# Reshaping a nanobody against a SnoaL-like protein

The starting design is a nanobody that sits against strands and neighbouring loops of its target, a SnoaL-like domain-containing protein from the Bacteroidota/Chlorobiota group. All structures and effects on binding here are computed, not measured.

Target sequence: MNLPKVVADLVEAQNRFDSVAYANCFSETALVFDEGKTHHGRKEIEHWIADSNERYKATMKPVGFEEKETESLLKAETSGNFEGSPIVLTYHLEIVDELIQSLKITG

Starting nanobody: EVQLVESGGGLVQPGGSLTLSCAASGFTFGIELMAWYRQAPGKKRELVAYITDDGKTDYMKSVKGRFTISRDNAKNSVYLQMNSLRAEDTAVYYCAAVEDGEDDLYWGQGTLVTVSS

Predicted complex (target, then binder):
């Protein structure tokens, strides 16, 4: 599967539970929308994913990638410490200048 | 129906100033975050600045110190004061907002800013 570098780096960081590497995939002003909350900027995103990693230890297996006009869609089978694992989630990414400007995850 | 209406765009000389305004209506809940994006011809839309409902702000690097975002929560309005404008600031500027408990941005139609002699 051919993933943009930053997307591949994001998946790798998630699979190692490396919250710093994960956050560094985002621009300094990036927005992450998750469960009705918005995490803004690298520091909040790092804290968000670090907490998520502690709770769920989720890993991602990419199963599809599609570039659209205004966003990229990554579909990944996500496994972890939660009911209903594994599940295919859709990651809606805006990528600007090889960094992620926004991320939304939907099921 | 959720609506975001921008105003204040126009033609300005390099070094000049403009204030953009955006009024939001039709939201059922509060507005967690309001933002300005811009899109120059042939480029992807990029985040310029955001402001949260409790007043936290941040800016893209190229506009820090020149642009100021502010918000009037009573009017559900966001403003962008643009000073020391440069030719590279030429773009269509879009207002955007996130409603409390929602995971999507709502978008305005855009207002054109042209910085030219």
């Amino acid at each position: 599967m051919n993933l943009p570098k930053v997307v591949a780096d994001l998946v790798e960081a998630q699979n190692r539970f490396d919250s710093v590497a994960y956050a560094n995939c985002f621009s300094e002003t990036a927005l992450v929308f998750d469960e009705g909350k918005t995490h803004h900027g690298r520091k909040e995103i790092e804290h968000w994913i670090a907490d998520s990693n502690e709770r769920y230890k989720a890993t991602m297996k990419p199963v599809g990638f599609e570039e659209k006009e205004t966003e990229s869609l990554l579909k990944a089978e996500t496994s972890g410490n939660f009911e209903g694992s594994p599940i295919v989630l859709t990651y809606h990414l805006e990528i600007v200048d090889e960094l992620i400007q926004s991320l939304k995850i939907t099921g | 129906e959720v609506q975001l209406v921008e105003s204040g765009g126009g033609l300005v000389q390099p070094g000049g100033s403009l204030t953009l305004s955006c009024a939001a209506s039709g939201f059922t809940f509060g507005i967690e975050l309001m933002a300005w994006y811009r899109q120059a011809p042939g480029k992807k839309r990029e985040l310029v600045a955001y402001i949260t409902d409790d007043g936290k702000t941040d800016y893209m690097k190229s506009v820090k110190g020149r642009f100021t975002i502010s918000r009037d929560n009573a009017k559900n309005s966001v403003y962008l004061q643009m000073n020391s404008l440069r030719a590279e600031d030429t773009a269509v500027y879009y207002c955007a907002a996130v409603e409390d408990g929602e995971d999507d941005l709502y978008w305005g139609q855009g207002t054109l800013v042209t910085v030219s002699s």

Numbering runs sequentially along each chain, with no antibody scheme, and residues belong to the binder unless labelled as the target's.

Framework residues Lys44, Arg45 and Leu47 hydrogen-bond to the target at Ile95 and Gln101. In CDR2, Tyr50 lies against target Thr29, Leu31 and His40, while Lys56 forms a salt bridge with target Glu44. Glu32 of CDR1 hydrogen-bonds to target Thr38, and CDR3 gathers Val98, Asp103 and Leu105 around target Phe33. Each step modifies the best design so far, called the reference.

## 1. p.Tyr50Phe

Verdict on p.Tyr50Phe?

Prediction: Detrimental, so the starting design remains the reference.

Phenylalanine keeps the ring but lacks the hydroxyl with which Tyr50 can hydrogen-bond to target His40. That loss may matter here, though the variant cannot be placed reliably enough to confirm it.

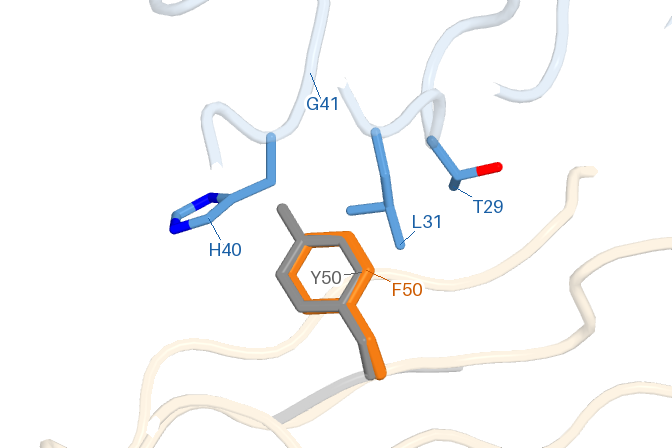
Close-up of p.Tyr50Phe, old side chain gray and new orange, with target Thr29, Leu31, His40 and Gly41 in blue. Only one of the repeated predictions is pictured each time, with dashes for its possible hydrogen bonds; only those that persist from model to model count as bonds in the text.

## 2. p.Tyr50Phe and p.Gly101Leu

Is p.Tyr50Phe with p.Gly101Leu a gain-of-affinity pair?

Prediction: No, it greatly reduces modelled affinity and is dropped.

Gly101 in CDR3 only grazes target Gly36. Leucine adds bulk and restricts the backbone, which could disturb the loop, but no dependable binding position emerges to show this.

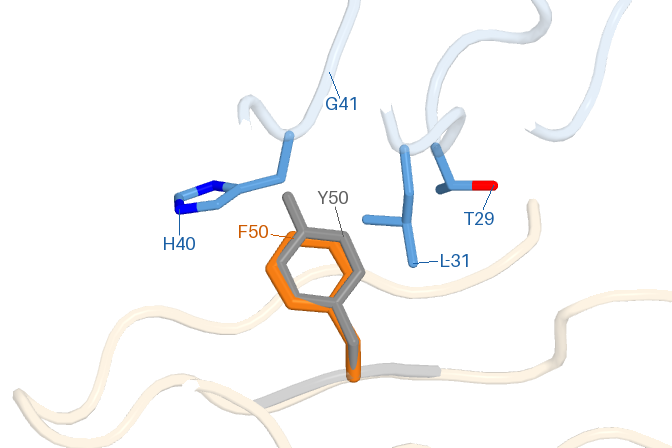
p.Tyr50Phe overlaid on the earlier pose, with target Thr29, Leu31, His40 and Gly41.

## 3. p.Lys56Leu

Does p.Lys56Leu tend to improve or spoil binding?

Prediction: It seems to do neither, and Lys56 stays.

Leucine still rests against target His40 but cannot form the salt bridge to target Glu44. Tyr50 loses its hydrogen bond, while Gly101 gains a backbone one with target Gly36. The salt bridge appears dispensable, or its loss is offset.

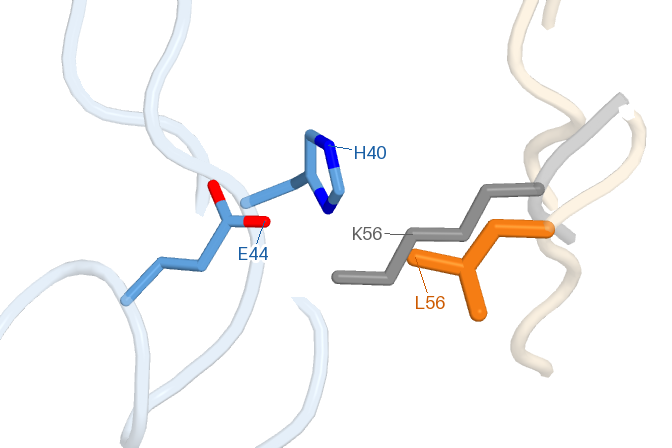
p.Lys56Leu beside target His40 and Glu44.

## 4. p.Asp58Thr

Verdict on p.Asp58Thr?

Prediction: Neutral, leaving the reference unchanged.

At this CDR2 position, threonine leans on target Thr29 as aspartate does, suggesting that the negative charge is unnecessary. Tyr50 shifts its hydrogen bond from target His40 to the backbone of target Gly41, and Lys56 stops packing against that histidine.

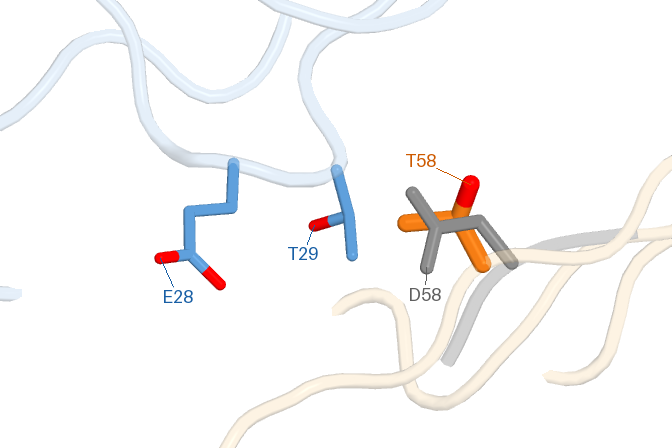
p.Asp58Thr beside target Glu28 and Thr29.

## 5. p.Asp58Ser

Is p.Asp58Ser a gain-of-affinity substitution?

Prediction: No, computed affinity is about the same, and Asp58 stays.

The smaller serine only brushes target Glu28 and Thr29. Lys64 gains a salt bridge to target Glu28, perhaps balancing the loss of the Tyr50 hydrogen bond and of some packing by Glu32 and Asp103.

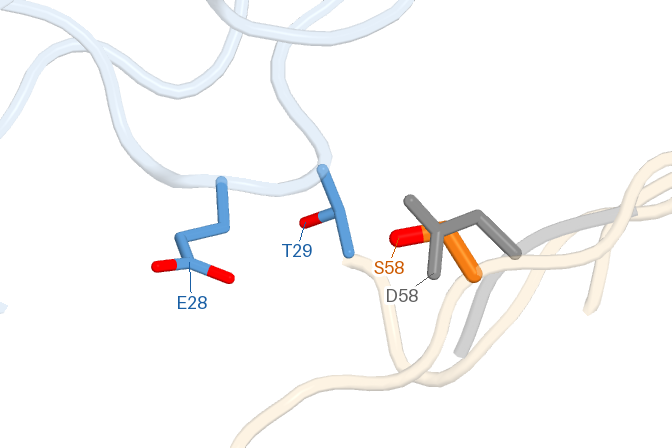
p.Asp58Ser beside target Glu28 and Thr29.

## 6. p.Tyr50Asn, p.Val98Leu and p.Leu105Ala

Do p.Tyr50Asn, p.Val98Leu and p.Leu105Ala together improve or spoil binding?

Prediction: They are expected to spoil it badly, and none is kept.

Asparagine removes the ring lying on target Leu31 and His40, while the other substitutions reshape the cover over target Phe33. Lost hydrophobic surface is a plausible cause, but the variant has no reliable pose and blame cannot be divided.

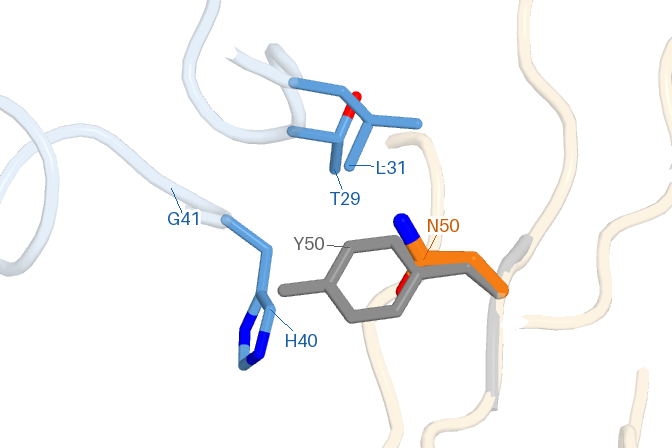
p.Tyr50Asn overlaid on the earlier pose, with target Thr29, Leu31, His40 and Gly41.

## 7. p.Tyr50Phe, p.Asp58Asn and p.Asp100Lys

Verdict on combining p.Tyr50Phe, p.Asp58Asn and p.Asp100Lys?

Prediction: Beneficial, and this becomes the reference.

Phe50 keeps the ring's packing, and Glu32 leaves target Thr38 to take over hydrogen bonding with target His40. Asn58 trades contact with target Thr29 for a hydrogen bond to the backbone of target Glu28. Position 100, in CDR3, has no steady contact before or after.

Since p.Tyr50Phe alone is unfavorable, one or both partners evidently compensate. Shedding negative charge may suit a site bordered by acidic residues, but neither partner is tested separately.

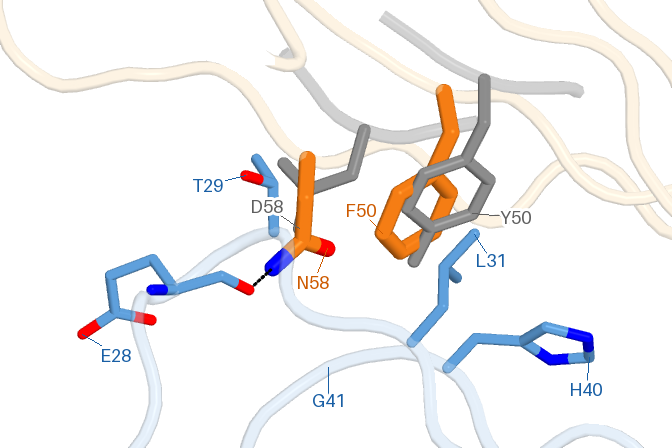
p.Tyr50Phe and p.Asp58Asn with target Glu28, Thr29, Leu31, His40 and Gly41.

## 8. p.Asp103Glu

Is p.Asp103Glu a gain-of-affinity substitution?

Prediction: Yes, modelled affinity improves, and Glu103 joins the reference.

Like aspartate, glutamate rests on target Phe33, but it also meets target Gly36 and hydrogen-bonds to the backbone of target Glu35 and Gly36. Its extra methylene probably supplies the reach. The gain comes despite Leu105 losing contact with target Phe33.

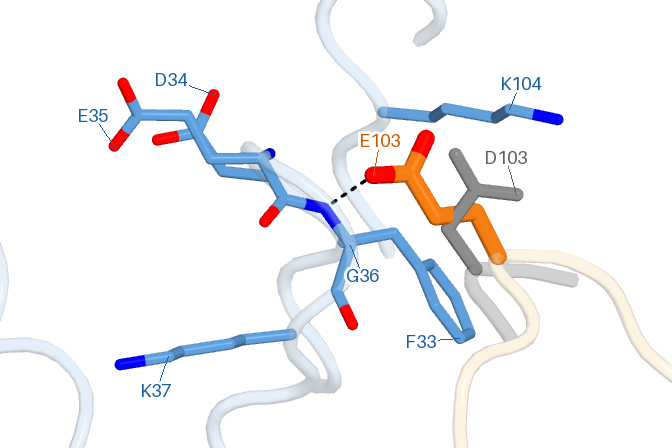
p.Asp103Glu with target Phe33, Glu35, Gly36 and Lys104.

## 9. p.Glu32Met, p.Val98Leu and p.Gly101Phe

Do p.Glu32Met, p.Val98Leu and p.Gly101Phe tend to help or harm binding?

Prediction: Together they are expected to harm it severely, so the reference stands.

Methionine cannot reproduce the hydrogen bond from Glu32 to target His40, and both CDR3 substitutions add bulk, near target Phe33 and Gly36. Either effect could contribute; without a trustworthy pose, the cause stays open.

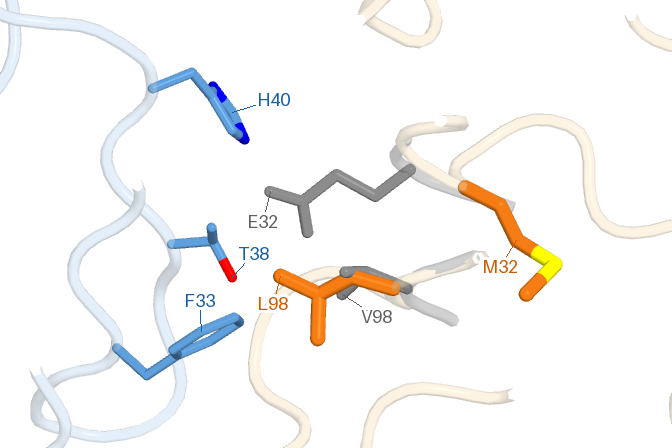
p.Val98Leu and p.Glu32Met overlaid on the earlier pose, with target Phe33, Thr38 and His40.

## 10. p.Asn58Pro, p.Tyr59His and p.Gly101Ser

Verdict on p.Asn58Pro with p.Tyr59His and p.Gly101Ser?

Prediction: Strongly detrimental, and all are discarded.

Proline cannot donate a hydrogen bond to the backbone of target Glu28 as asparagine can, and it may distort CDR2. Tyr59 and Gly101 hardly reach the target but could support the loops' shapes. The variant's placement is too uncertain to separate these ideas.

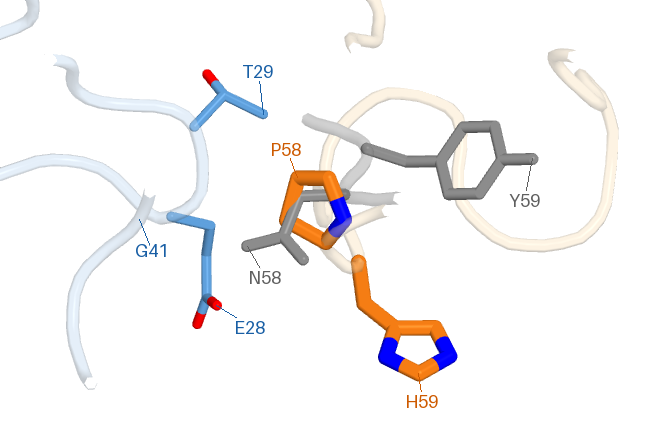
p.Asn58Pro and p.Tyr59His overlaid on the earlier pose, with target Glu28, Thr29 and Gly41.

## 11. p.Phe50Met and p.Val98Glu

Is p.Phe50Met with p.Val98Glu a gain-of-affinity pair?

Prediction: No, computed affinity falls sharply, and the reference holds.

A flexible chain replaces the flat ring against target Thr29, Leu31, His40 and Gly41, and a charge replaces the nonpolar contact with target Phe33. Both look like poor chemical matches, although the new contacts cannot be established.

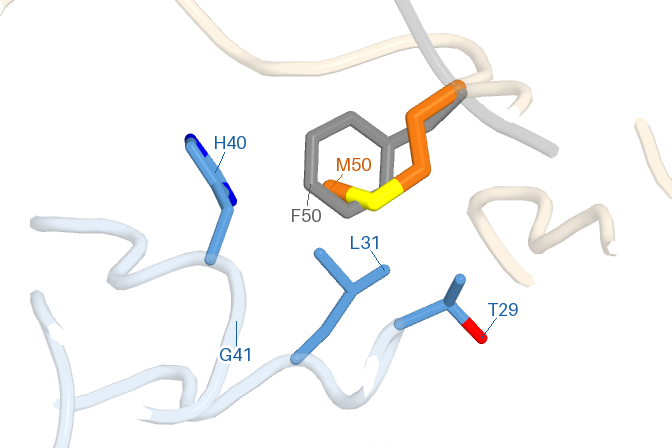
p.Phe50Met with target Thr29, Leu31, His40 and Gly41.

## 12. p.Val98Leu

Does p.Val98Leu tend to improve or spoil binding?

Prediction: It tends to improve modelled binding, and Leu98 enters the reference.

Leucine keeps valine's contact with target Phe33 and extends to target Thr38. This broader packing apparently outweighs Glu103 losing its hold on target Gly36. The same substitution appears in steps 6 and 9, showing that an unfavorable combination can conceal a useful change.

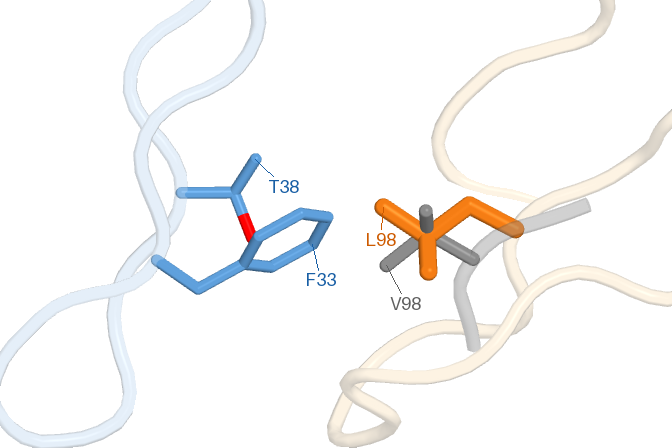
p.Val98Leu beside target Phe33 and Thr38.

## 13. p.Glu32His and p.Tyr59Ser

Verdict on p.Glu32His plus p.Tyr59Ser?

Prediction: Strongly detrimental, so neither is carried forward.

Histidine replaces the carboxylate that partners target His40, and serine removes a ring that skims target Glu28 and Thr29. Losing the Glu32 interaction is a reasonable suspect, but no convincing pose emerges and the substitutions are not separated.

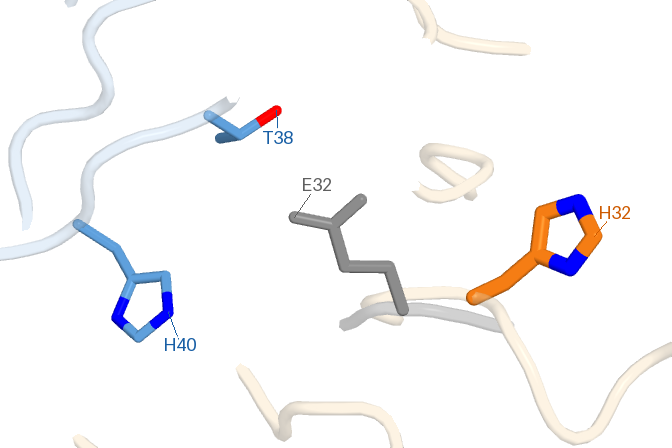
p.Glu32His beside target Thr38 and His40.

## 14. p.Phe50Tyr, p.Asp54Lys and p.Glu103Asn

Do p.Phe50Tyr, p.Asp54Lys and p.Glu103Asn bring a gain in affinity?

Prediction: No, they greatly reduce expected affinity, and the reference is retained.

Glu103 lies on target Phe33 and hydrogen-bonds through its backbone to target Lys104, whereas Asn103 scarcely reaches either. Tyr50 keeps most of the ring's packing and bonds to the backbone of target Gly41. Position 54 in CDR2 has no steady contact either way.

Asn58 gains packing on target Thr29, but Leu47 loses its backbone hydrogen bond there, and Lys44 slips off target Val96. Loosening in both CDR3 and the framework may explain the drop.

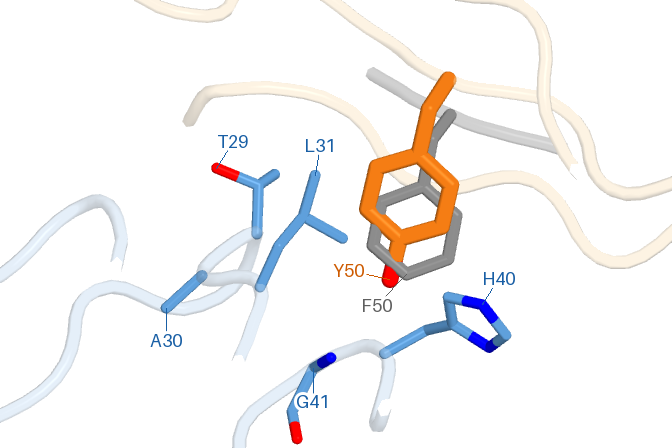
p.Phe50Tyr with target Thr29, Ala30, Leu31, His40 and Gly41.

## 15. p.Asn58Ala and p.Glu103Asp

Do p.Asn58Ala and p.Glu103Asp tend to improve or spoil binding?

Prediction: They tend to improve computed binding, giving a new reference.

Ala58 gives up the hydrogen bond to target Glu28 and settles against target Thr29. Asp103 keeps glutamate's contacts and adds packing and a salt bridge with target Lys104. This reverses step 8, perhaps because the shorter acid fits better once Leu98 is present, though alanine could equally account for the gain.

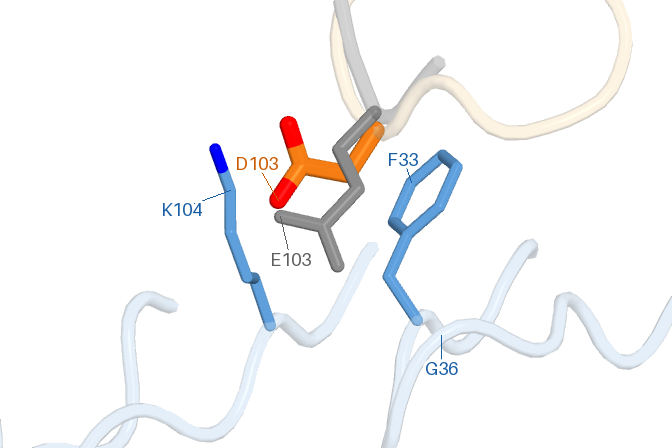
p.Glu103Asp with target Phe33, Gly36 and Lys104.

## 16. p.Glu32Val and p.Phe50His

Verdict on p.Glu32Val with p.Phe50His?

Prediction: Strongly detrimental, and the reference stays.

Both positions contact target His40. Valine's side chain cannot hydrogen-bond to it, and histidine offers a smaller, more polar ring than phenylalanine. This probably weakens the patch, though the variant cannot be positioned with confidence.

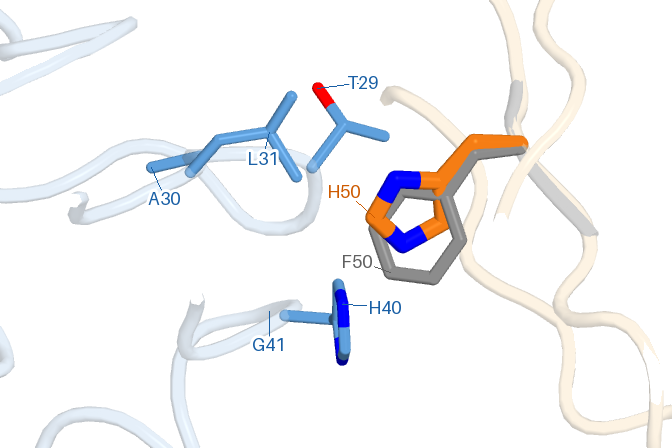
p.Phe50His overlaid on the earlier pose, with target Thr29, Ala30, Leu31, His40 and Gly41.

## 17. p.Phe50Glu

Is p.Phe50Glu a gain-of-affinity substitution?

Prediction: No, modelled affinity drops steeply, and Phe50 is kept.

Glutamate removes the aromatic surface and would put a charge beside the nonpolar target Leu31. No reliable pose results, consistent with lost packing and the cost of burying a carboxylate.

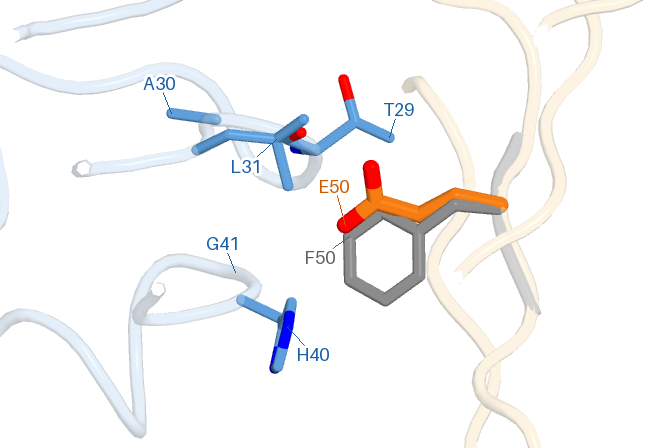
p.Phe50Glu overlaid on the earlier pose, with target Thr29, Ala30, Leu31, His40 and Gly41.

## What this target wants

The best design comes from step 15 and is predicted to be far better than the start. It carries p.Tyr50Phe, p.Asp58Ala, p.Val98Leu and p.Asp100Lys.

Final nanobody: EVQLVESGGGLVQPGGSLTLSCAASGFTFGIELMAWYRQAPGKKRELVAFITDDGKTAYMKSVKGRFTISRDNAKNSVYLQMNSLRAEDTAVYYCAALEKGEDDLYWGQGTLVTVSS

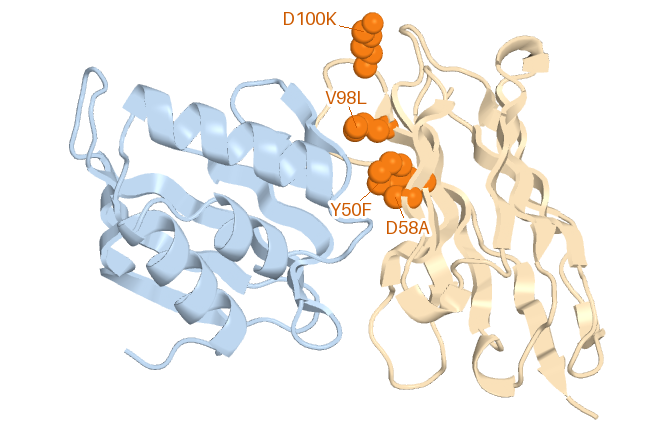
The final complex, target pale blue and binder pale orange, with side chains that differ from the start as orange spheres.

The predictions favor nonpolar packing edged by polar contacts. Position 50 suits a large aromatic ring over target Thr29, Leu31 and His40, with Glu32 hydrogen-bonding to that histidine; phenylalanine succeeds there only alongside other substitutions. Leucine is preferred to valine at 98, spanning target Phe33 and Thr38. Position 103 suits an acid near target Phe33 and Lys104, its best length possibly depending on its neighbours. Lys44, Arg45 and Leu47 supply framework contacts, though they are never varied.

Position 58 accepts several small side chains, and the Lys56 salt bridge looks optional in the starting design. The predictions argue against glutamate at 50. Less certainly, because the evidence comes from combinations, they also disfavor methionine, asparagine or histidine at 50, proline at 58, glutamate at 98, asparagine at 103, and replacing Glu32, Tyr59 or Gly101.